# Nanobody variants against ribosomal protein bS16c

The starting design is a 124-residue nanobody (VHH) whose CDR1 and CDR3 loops sit against helices and adjoining loops of its target, small ribosomal subunit protein bS16c from Caryophyllales. All structures and binding effects here are computed, not measured.

Target sequence: MVKLRLKRCGRKQRAVYRIVAIDVRSRREGRDLQKVGFYDPIKNKTYLNVPAILYFIQKGAQPTETVYDILKRAAVFKEFHFNQTKFN

Starting design: DVQLVESGGGLVQPGGSLRLSCAASGRTSYTRTMGWFRQAPGKEREFIGAIRLSDGSTYYAVSEKGRFTISRDNSKNTLYLQMNSLRPEDTAVYYCAASVLARIRTSEMYYDYWGQGTLVTVSS

This is the structural model for those sequences.
């Protein structure tokens, strides 16, 4: 089962969170399938790879409650947010 | 986007039955659950029940157990609500809703797409 969840990263004094697609049955601990966004609580910035997020959800990935809240606030499930956030 | 259009509302006598329909269109491929809510005048929107699209499993609000049945027609992308033994307190606007979440949720905050509603009036 693939989940979309937050993964804490960055420095101890400057934590940021990555939104990752991860197979919860994976034996490779700490390895993500793909990074699909991040959230910086200090700078109050959220960046989303909306095409990748929708691709994983379309394939059956399930966001955690916290990720779902982020996606809903960013209106990811509405068509016009398709171009809102970009990652390389 | 996912568009939901309810139909089948109207006036019905107490003890009667009514079947509501919800036609889903657009980008339905990432919706995983669909459900029914209702809102009586002056009240909060209330969860009735929902269905998981993957396996057809259903969950109903305790107050509606036994009177209402949710079903679907996958070939027509249509959700149904069969309402039996209707009472005046069932008078409300009935809404169809859809969610990207596979686990059925009872709070409206977890539903991403909503129809315009269809009015059901239960009166003599």
């Amino acid at each position: 089962m693939v989940k979309l969840r937050l993964k804490r990263c960055g420095r101890k004094q400057r934590a940021v969170y990555r939104i990752v697609a991860i197979d919860v049955r994976s034996r490779r601990e700490g390895r993500d399938l793909q990074k699909v966004g991040f959230y910086d609580p200090i700078k109050n910035k959220t960046y989303l790879n909306v095409p990748a997020i929708l691709y994983f959800i379309q394939k059956g990935a399930q966001p955690t409650e916290t990720v779902y809240d982020i996606l809903k606030r960013a209106a990811v499930f509405k068509e016009f947010h398709f171009n809102q956030t970009k990652f390389n | 986007d996912v568009q939901l259009v309810e139909s089948g509302g109207g006036l019905v006598q107490p003890g009667g039955s009514l079947r509501l329909s919800c036609a889903a269109s657009g980008r339905t491929s990432y919706t995983r659950t669909m459900g029914w809510f209702r809102q009586a005048p002056g009240k909060e929107r209330e969860f009735i029940g929902a269905i998981r699209l993957s396996d057809g499993s259903t969950y109903y609000a305790v107050s509606e157990k036994g009177r209402f049945t949710i079903s679907r027609d996958n070939s027509k992308n249509t959700l149904y609500l069969q309402m039996n033994s209707l009472r005046p307190e069932d008078t409300a606007v009935y809404y169809c809703a859809a969610s990207v979440l596979a686990r059925i949720r009872t709070s409206e905050m977890y539903y991403d797409y909503w129809g315009q509603g269809t009015l059901v009036t239960v009166s003599s």

Numbering runs sequentially along each chain, without an antibody scheme. In CDR1, Tyr30 rests against target Ile57 and Gln58, while Arg32 hydrogen-bonds to their backbone. In CDR3, Val100, Leu101 and Ala102 together cover target Gln62, Pro63, Tyr68 and Phe77, and the stretch from Met109 to Tyr113 meets target Glu65, Tyr68, Lys72 and Phe77.

Every change is to the binder. Each variant is made from and compared with the parent, meaning the best design so far.

## p.Tyr110Arg

Q: Is the p.Tyr110Arg variant predicted to be a stronger or weaker binder than the parent?

A: Stronger, and it becomes the parent. In CDR3, Tyr110 lies against target Glu65 and Tyr68 and hydrogen-bonds to Glu65. Arginine keeps the Tyr68 packing and a backbone hydrogen bond to that residue, and forms salt bridges with target Glu65 and Asp69. A positive charge probably suits this acidic patch better than a neutral ring does.

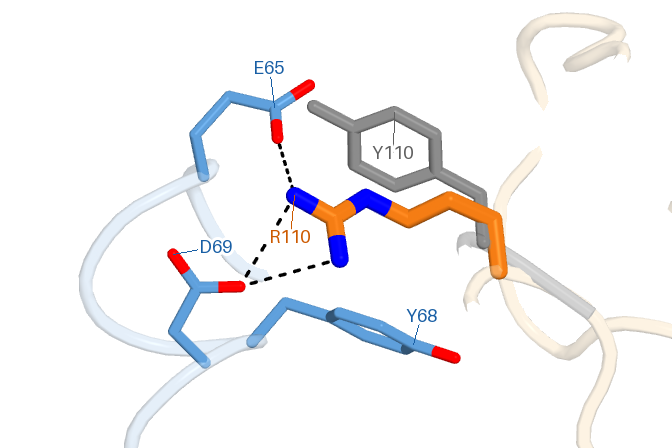
Close-up of p.Tyr110Arg, with the old side chain in gray, the new one in orange, and target Glu65, Tyr68 and Asp69 in blue. These views use one predicted model apiece and draw its polar contacts as dashes; some don't hold up in repeat predictions, and the text doesn't count them.

## p.Ala102Leu

Q: I only have budget for variants that improve predicted binding. Does p.Ala102Leu qualify?

A: It qualifies; predicted binding goes up, and Leu102 joins Arg110 in the parent. Both residues at this CDR3 position touch target Gln62 and hydrogen-bond to it through their backbone. The unchanged contacts do not explain the gain, though leucine may cover more of the glutamine.

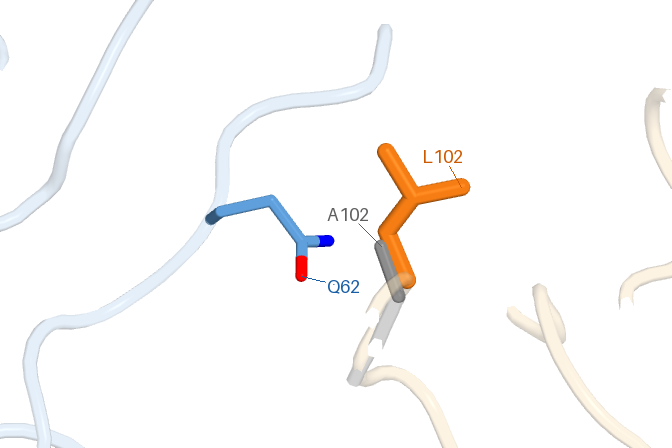
The p.Ala102Leu change beside target Gln62.

## p.Arg110Ser

Q: If we introduce p.Arg110Ser, should we expect the binder to improve?

A: No, expect a decline. Serine preserves the backbone hydrogen bond to target Tyr68 but gives up the packing there and the salt bridges to Glu65 and Asp69. A short, uncharged side chain appears unable to do either job, and the parent keeps Arg110.

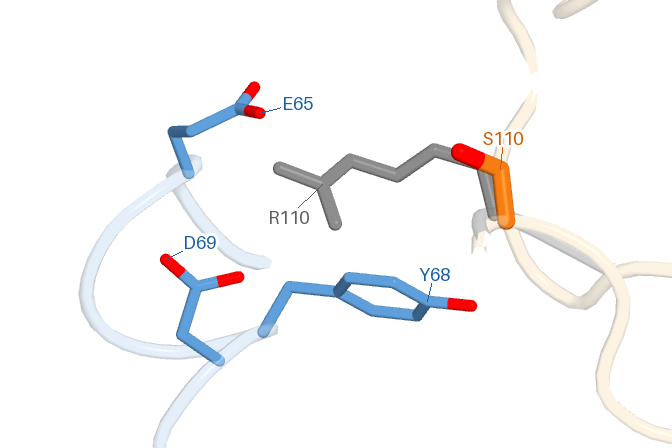
The p.Arg110Ser change with target Glu65, Tyr68 and Asp69.

## p.Arg110Tyr

Q: Does p.Arg110Tyr improve predicted binding, or is it a liability?

A: It's a predicted liability, so Arg110 stays. The restored tyrosine still leans on target Tyr68 and makes the backbone hydrogen bond, but the salt bridges to Glu65 and Asp69 disappear. Since the packing survives this time, lost charge is the likelier cause.

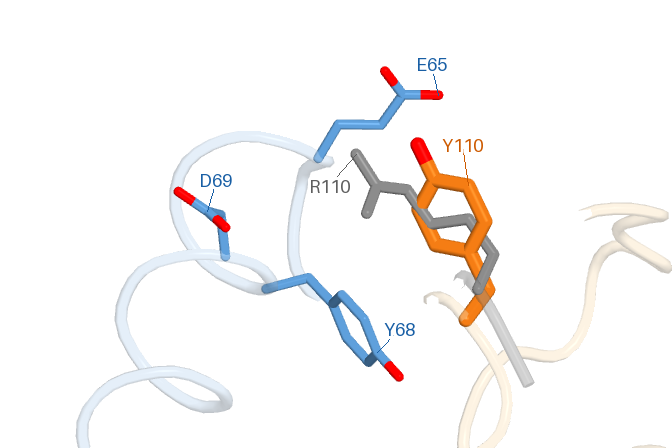
The p.Arg110Tyr change near target Glu65, Tyr68 and Asp69.

## p.Tyr30Ala

Q: Is the p.Tyr30Ala variant modelled as a stronger or weaker binder than the parent?

A: Neither; it is about on par and is not carried forward. In the parent, CDR1 residue Tyr30 sits against target Leu54 and Gln58, whereas alanine only grazes Ile57 and Gln58. The binder shifts, and its Val100 loses contact with target Tyr68. The even outcome suggests that the tyrosine ring contributes little overall.

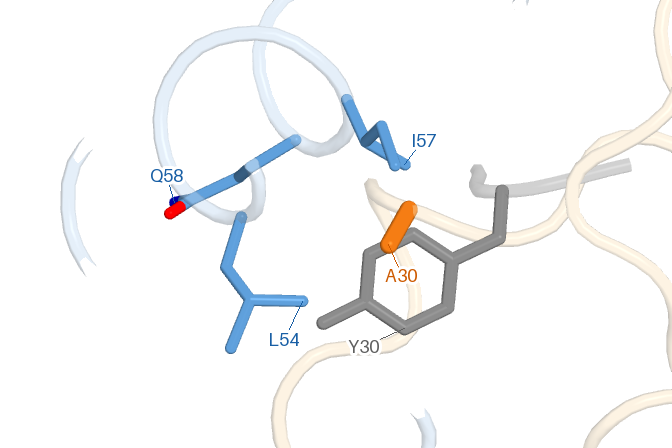
The p.Tyr30Ala change with target Leu54, Ile57 and Gln58.

## p.Asp112Leu

Q: My budget covers only predicted improvements. Does p.Asp112Leu qualify?

A: It doesn't; predicted binding drops sharply, and Asp112 stays. This CDR3 aspartate forms a salt bridge with target Lys72, hydrogen-bonds to Tyr68 and touches both Tyr68 and Phe77. Leucine can make neither polar bond and settles against target Phe77 and Phe80.

The binder also moves, and CDR1 residues Ser29, Tyr30 and Arg32 lose their respective contacts with target Gln58, Leu54 and Ile57. The aspartate may therefore help orient the whole nanobody.

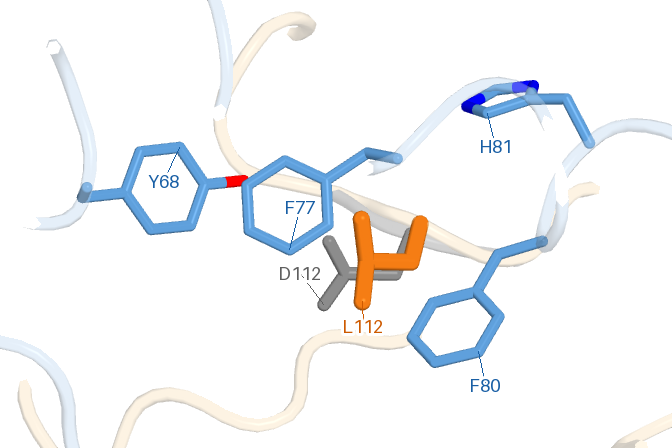
The p.Asp112Leu change, with the parent overlaid on the new pose, near target Tyr68, Phe77, Phe80 and His81.

## p.Val100Lys

Q: If we introduce p.Val100Lys, should we expect an improvement?

A: No, expect a steep decline; the parent keeps Val100. This CDR3 valine nestles among target Ile57, Tyr68 and Phe77, with its backbone hydrogen-bonded to Gln62. The lysine variant cannot be placed reliably on the target, so its contacts are unknown. A long, charged side chain plausibly fits this hydrophobic site poorly.

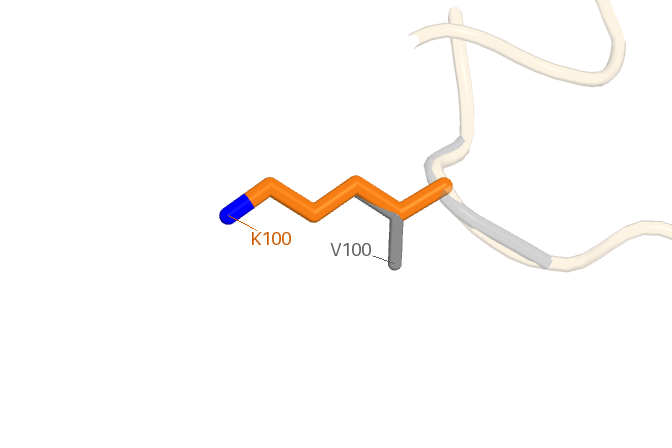
The p.Val100Lys change, with the parent overlaid on the new pose and no target residue near enough to draw.

## p.Arg105Tyr

Q: Does p.Arg105Tyr improve modelled binding, or is it a liability?

A: Neither; it's predicted to be neutral, and Arg105 remains. In CDR3, arginine's salt bridge to target Glu65 gives way to a hydrogen bond from tyrosine. Either polar contact seems adequate, perhaps because binder Arg110 already supplies a positive partner for that glutamate.

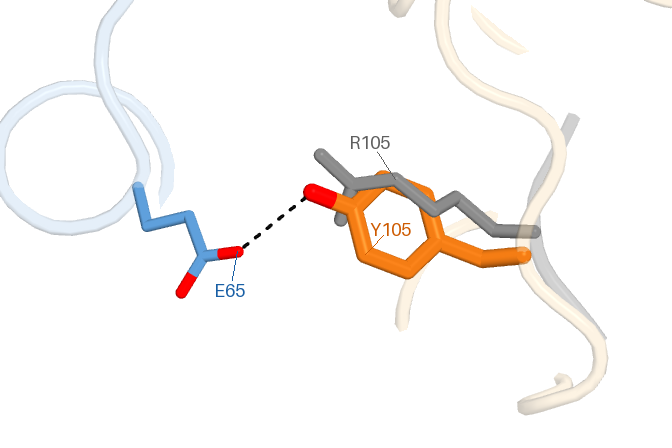
The p.Arg105Tyr change beside target Glu65.

## p.Tyr30Leu

Q: Is the p.Tyr30Leu variant expected to bind more strongly or more weakly than the parent?

A: More strongly, and the parent now carries Leu30 alongside Leu102 and Arg110. Leucine retains tyrosine's contacts with target Leu54 and Gln58 and adds Ile57. Nearby, binder Arg27 gains a hydrogen bond to target Gln58. A medium-sized, branched side chain may fit this helix face better than either a large ring or alanine's methyl group.

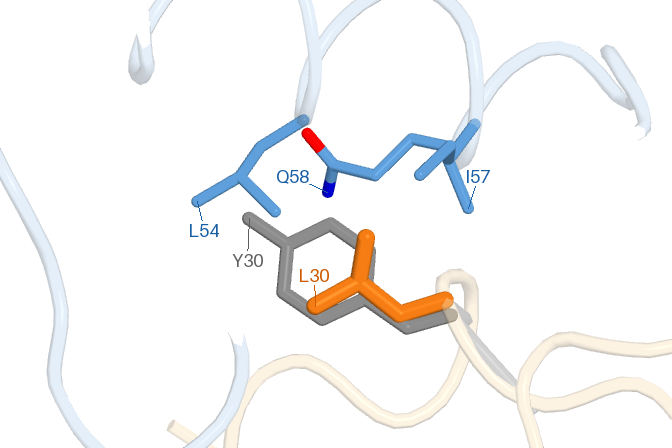
The p.Tyr30Leu change with target Leu54, Ile57 and Gln58.

## p.Arg110Phe

Q: I can only afford variants that raise predicted binding. Does p.Arg110Phe qualify?

A: It doesn't; predicted binding goes down, and Arg110 stays. Phenylalanine maintains the packing and backbone hydrogen bond with target Tyr68 but offers no charge to Glu65 or Asp69. Serine, tyrosine and phenylalanine all trail arginine, which points to the salt bridges as its advantage.

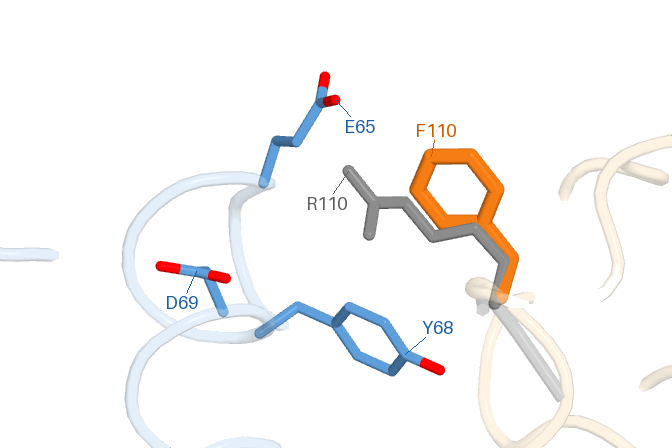
The p.Arg110Phe change near target Glu65, Tyr68 and Asp69.

## p.Val100Leu

Q: Should we expect the binder to improve with p.Val100Leu?

A: No, expect a large decline, so Val100 is retained. Leucine still touches target Ile57 and Phe77 and keeps the backbone hydrogen bond to Gln62, but loses valine's contact with Tyr68. Binder Arg27 also loses its hydrogen bond to target Gln58. Hydrophobicity alone seems insufficient: taken with the lysine result, this suggests a site that needs valine's compact shape.

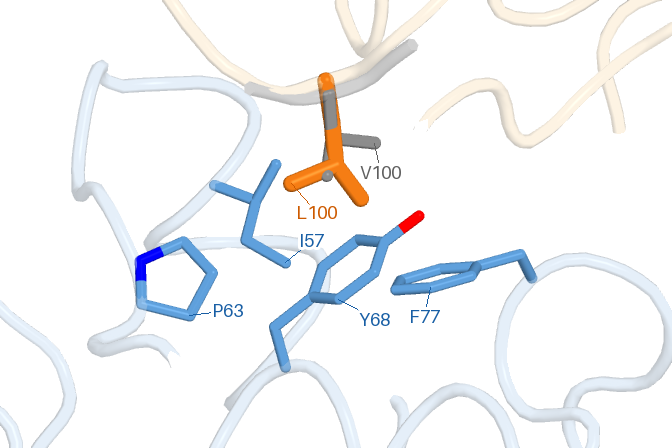
The p.Val100Leu change among target Ile57, Pro63, Tyr68 and Phe77.

## p.Arg27Lys

Q: Does p.Arg27Lys improve computed binding, or is it a liability?

A: Neither; the prediction is neutral, and the parent is unchanged. In CDR1, Arg27 lies along target Leu54 and hydrogen-bonds to Gln58, while lysine merely brushes Gln58. Those arginine contacts appear dispensable, which also makes the lost hydrogen bond an unlikely main cause of the p.Val100Leu decline.

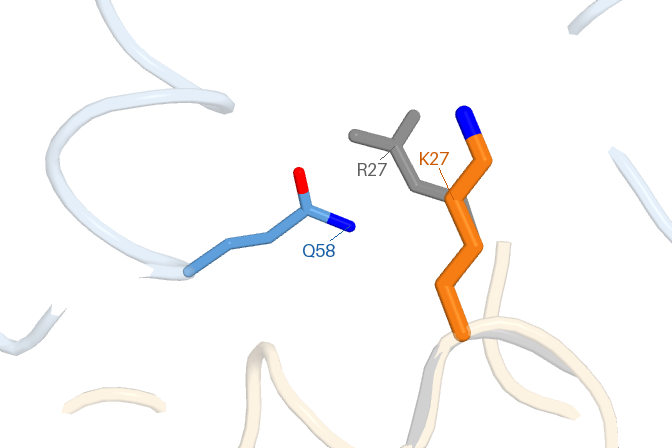
The p.Arg27Lys change, with the parent overlaid on the new pose, beside target Gln58.

## p.Asp112Leu in the Leu30 parent

Q: With Leu30 in place, is the p.Asp112Leu variant predicted to be a stronger or weaker binder than the parent?

A: Far weaker, and it is again set aside. Leucine touches target Tyr68 and Phe77, as aspartate does, but lacks the hydrogen bond to Tyr68 and the salt bridge to Lys72. The binder repositions, separating its Leu30 from target Leu54 and its Val100 from target Tyr68 and Phe77. Similar disruption in two parents supports an anchoring role for Asp112.

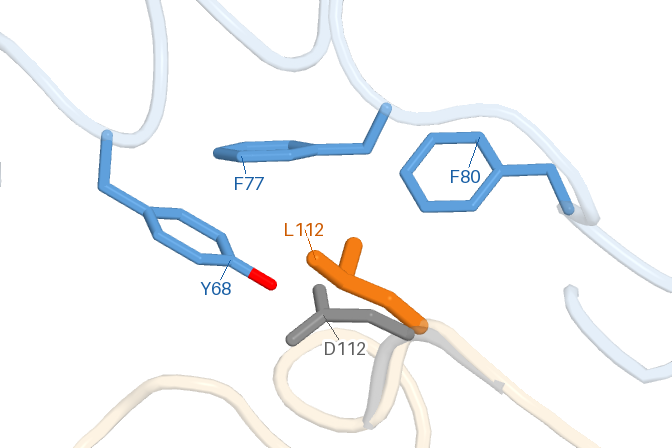
The p.Asp112Leu change, with the parent overlaid on the new pose, near target Tyr68, Phe77 and Phe80.

## p.Arg32Leu

Q: My budget is reserved for gains in predicted binding. Does p.Arg32Leu qualify?

A: It doesn't; predicted binding falls steeply, and Arg32 stays. From CDR1, arginine hydrogen-bonds to the backbone of target Ile57 and Gln58, near the end of a helix. Leucine's side chain cannot donate hydrogen bonds and makes only a glancing contact with target Gln62. The exposed carbonyls at a helix end often favor a positively charged donor, which may explain arginine's importance.

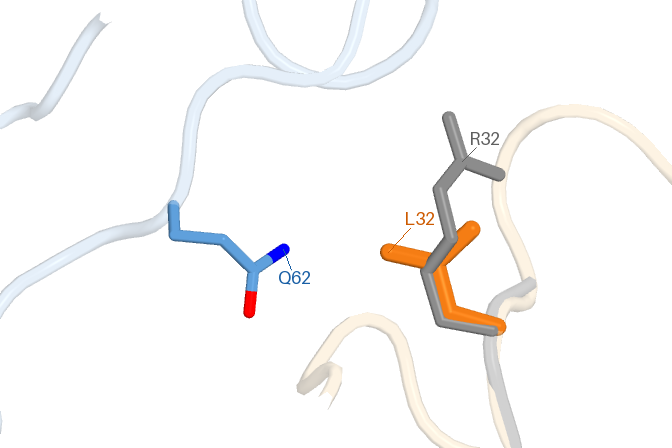
The p.Arg32Leu change, with the parent overlaid on the new pose, beside target Gln62.

## p.Leu101Gly

Q: If we introduce p.Leu101Gly, should we expect the binder to improve?

A: No, expect a severe decline; the parent keeps Leu101. This CDR3 leucine presses against target Pro63 and Tyr68. With glycine, no dependable bound arrangement emerges. Removing the side chain probably sacrifices hydrophobic contact and may also loosen the loop.

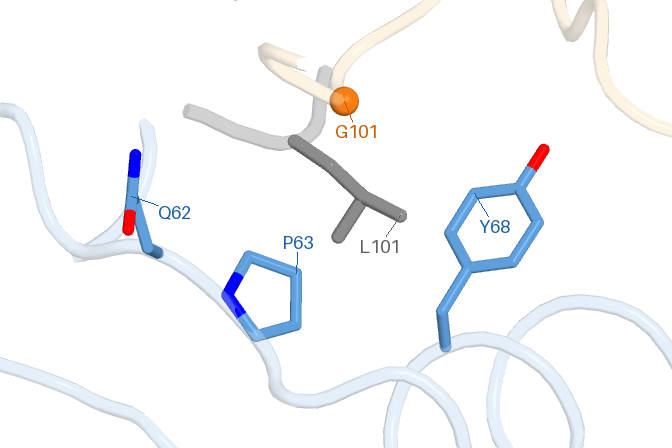
The p.Leu101Gly change with target Gln62, Pro63 and Tyr68.

## p.Asp112Ala

Q: Does p.Asp112Ala improve predicted binding, or is it a liability?

A: It's a predicted liability, so Asp112 remains. Alanine holds on to target Phe77 but loses aspartate's contacts with Tyr68 and Lys72. The penalty is milder than with leucine, suggesting that losing the polar bonds is costly in itself and that hydrophobic bulk adds to the cost.

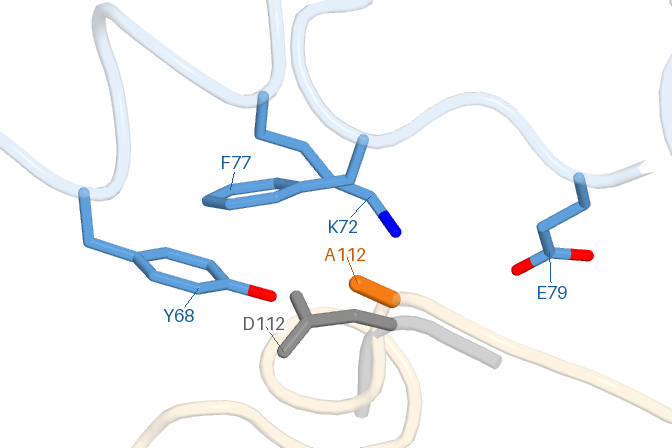
The p.Asp112Ala change near target Tyr68, Lys72, Phe77 and Glu79.

## p.Tyr30Leu + p.Ala102Leu + p.Tyr110Arg

The best design in the series combines these three changes and is predicted to bind far better than the starting design. Its interface is modelled with confidence.

Final sequence: DVQLVESGGGLVQPGGSLRLSCAASGRTSLTRTMGWFRQAPGKEREFIGAIRLSDGSTYYAVSEKGRFTISRDNSKNTLYLQMNSLRPEDTAVYYCAASVLLRIRTSEMRYDYWGQGTLVTVSS

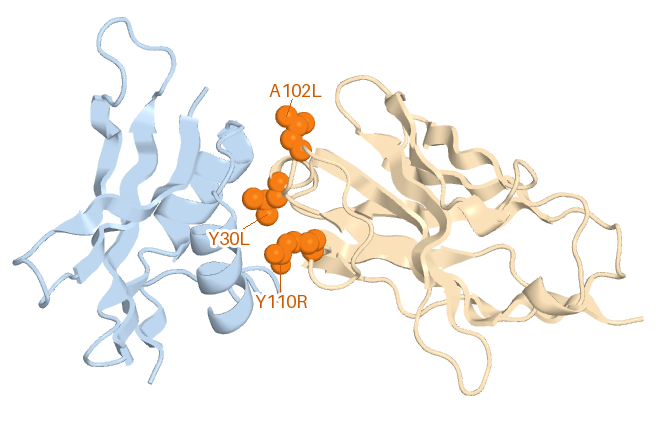
The whole final complex, with the target in pale blue, the binder in pale orange and the side chains that differ from the start as orange spheres.

## What this target wants from a binder

The predictions favor a closely fitted hydrophobic center held by polar anchors. At the center, binder position 100 calls for compact valine against target Ile57, Tyr68 and Phe77, and position 101 for a hydrophobic side chain such as leucine against target Pro63 and Tyr68. Leucine is also favored at binder position 30, along target Leu54, Ile57 and Gln58, and at 102, beside target Gln62.

The favored anchors are binder Arg32 for the target backbone at Ile57 and Gln58, binder Asp112 for target Tyr68 and Lys72, and binder Arg110 for target Glu65 and Asp69. Binder positions 27 and 105 look more forgiving, although each has only one alternative tested.

The predictions argue against longer side chains at binder position 100, glycine at 101, nonpolar replacements at 32 or 112, and uncharged residues at 110.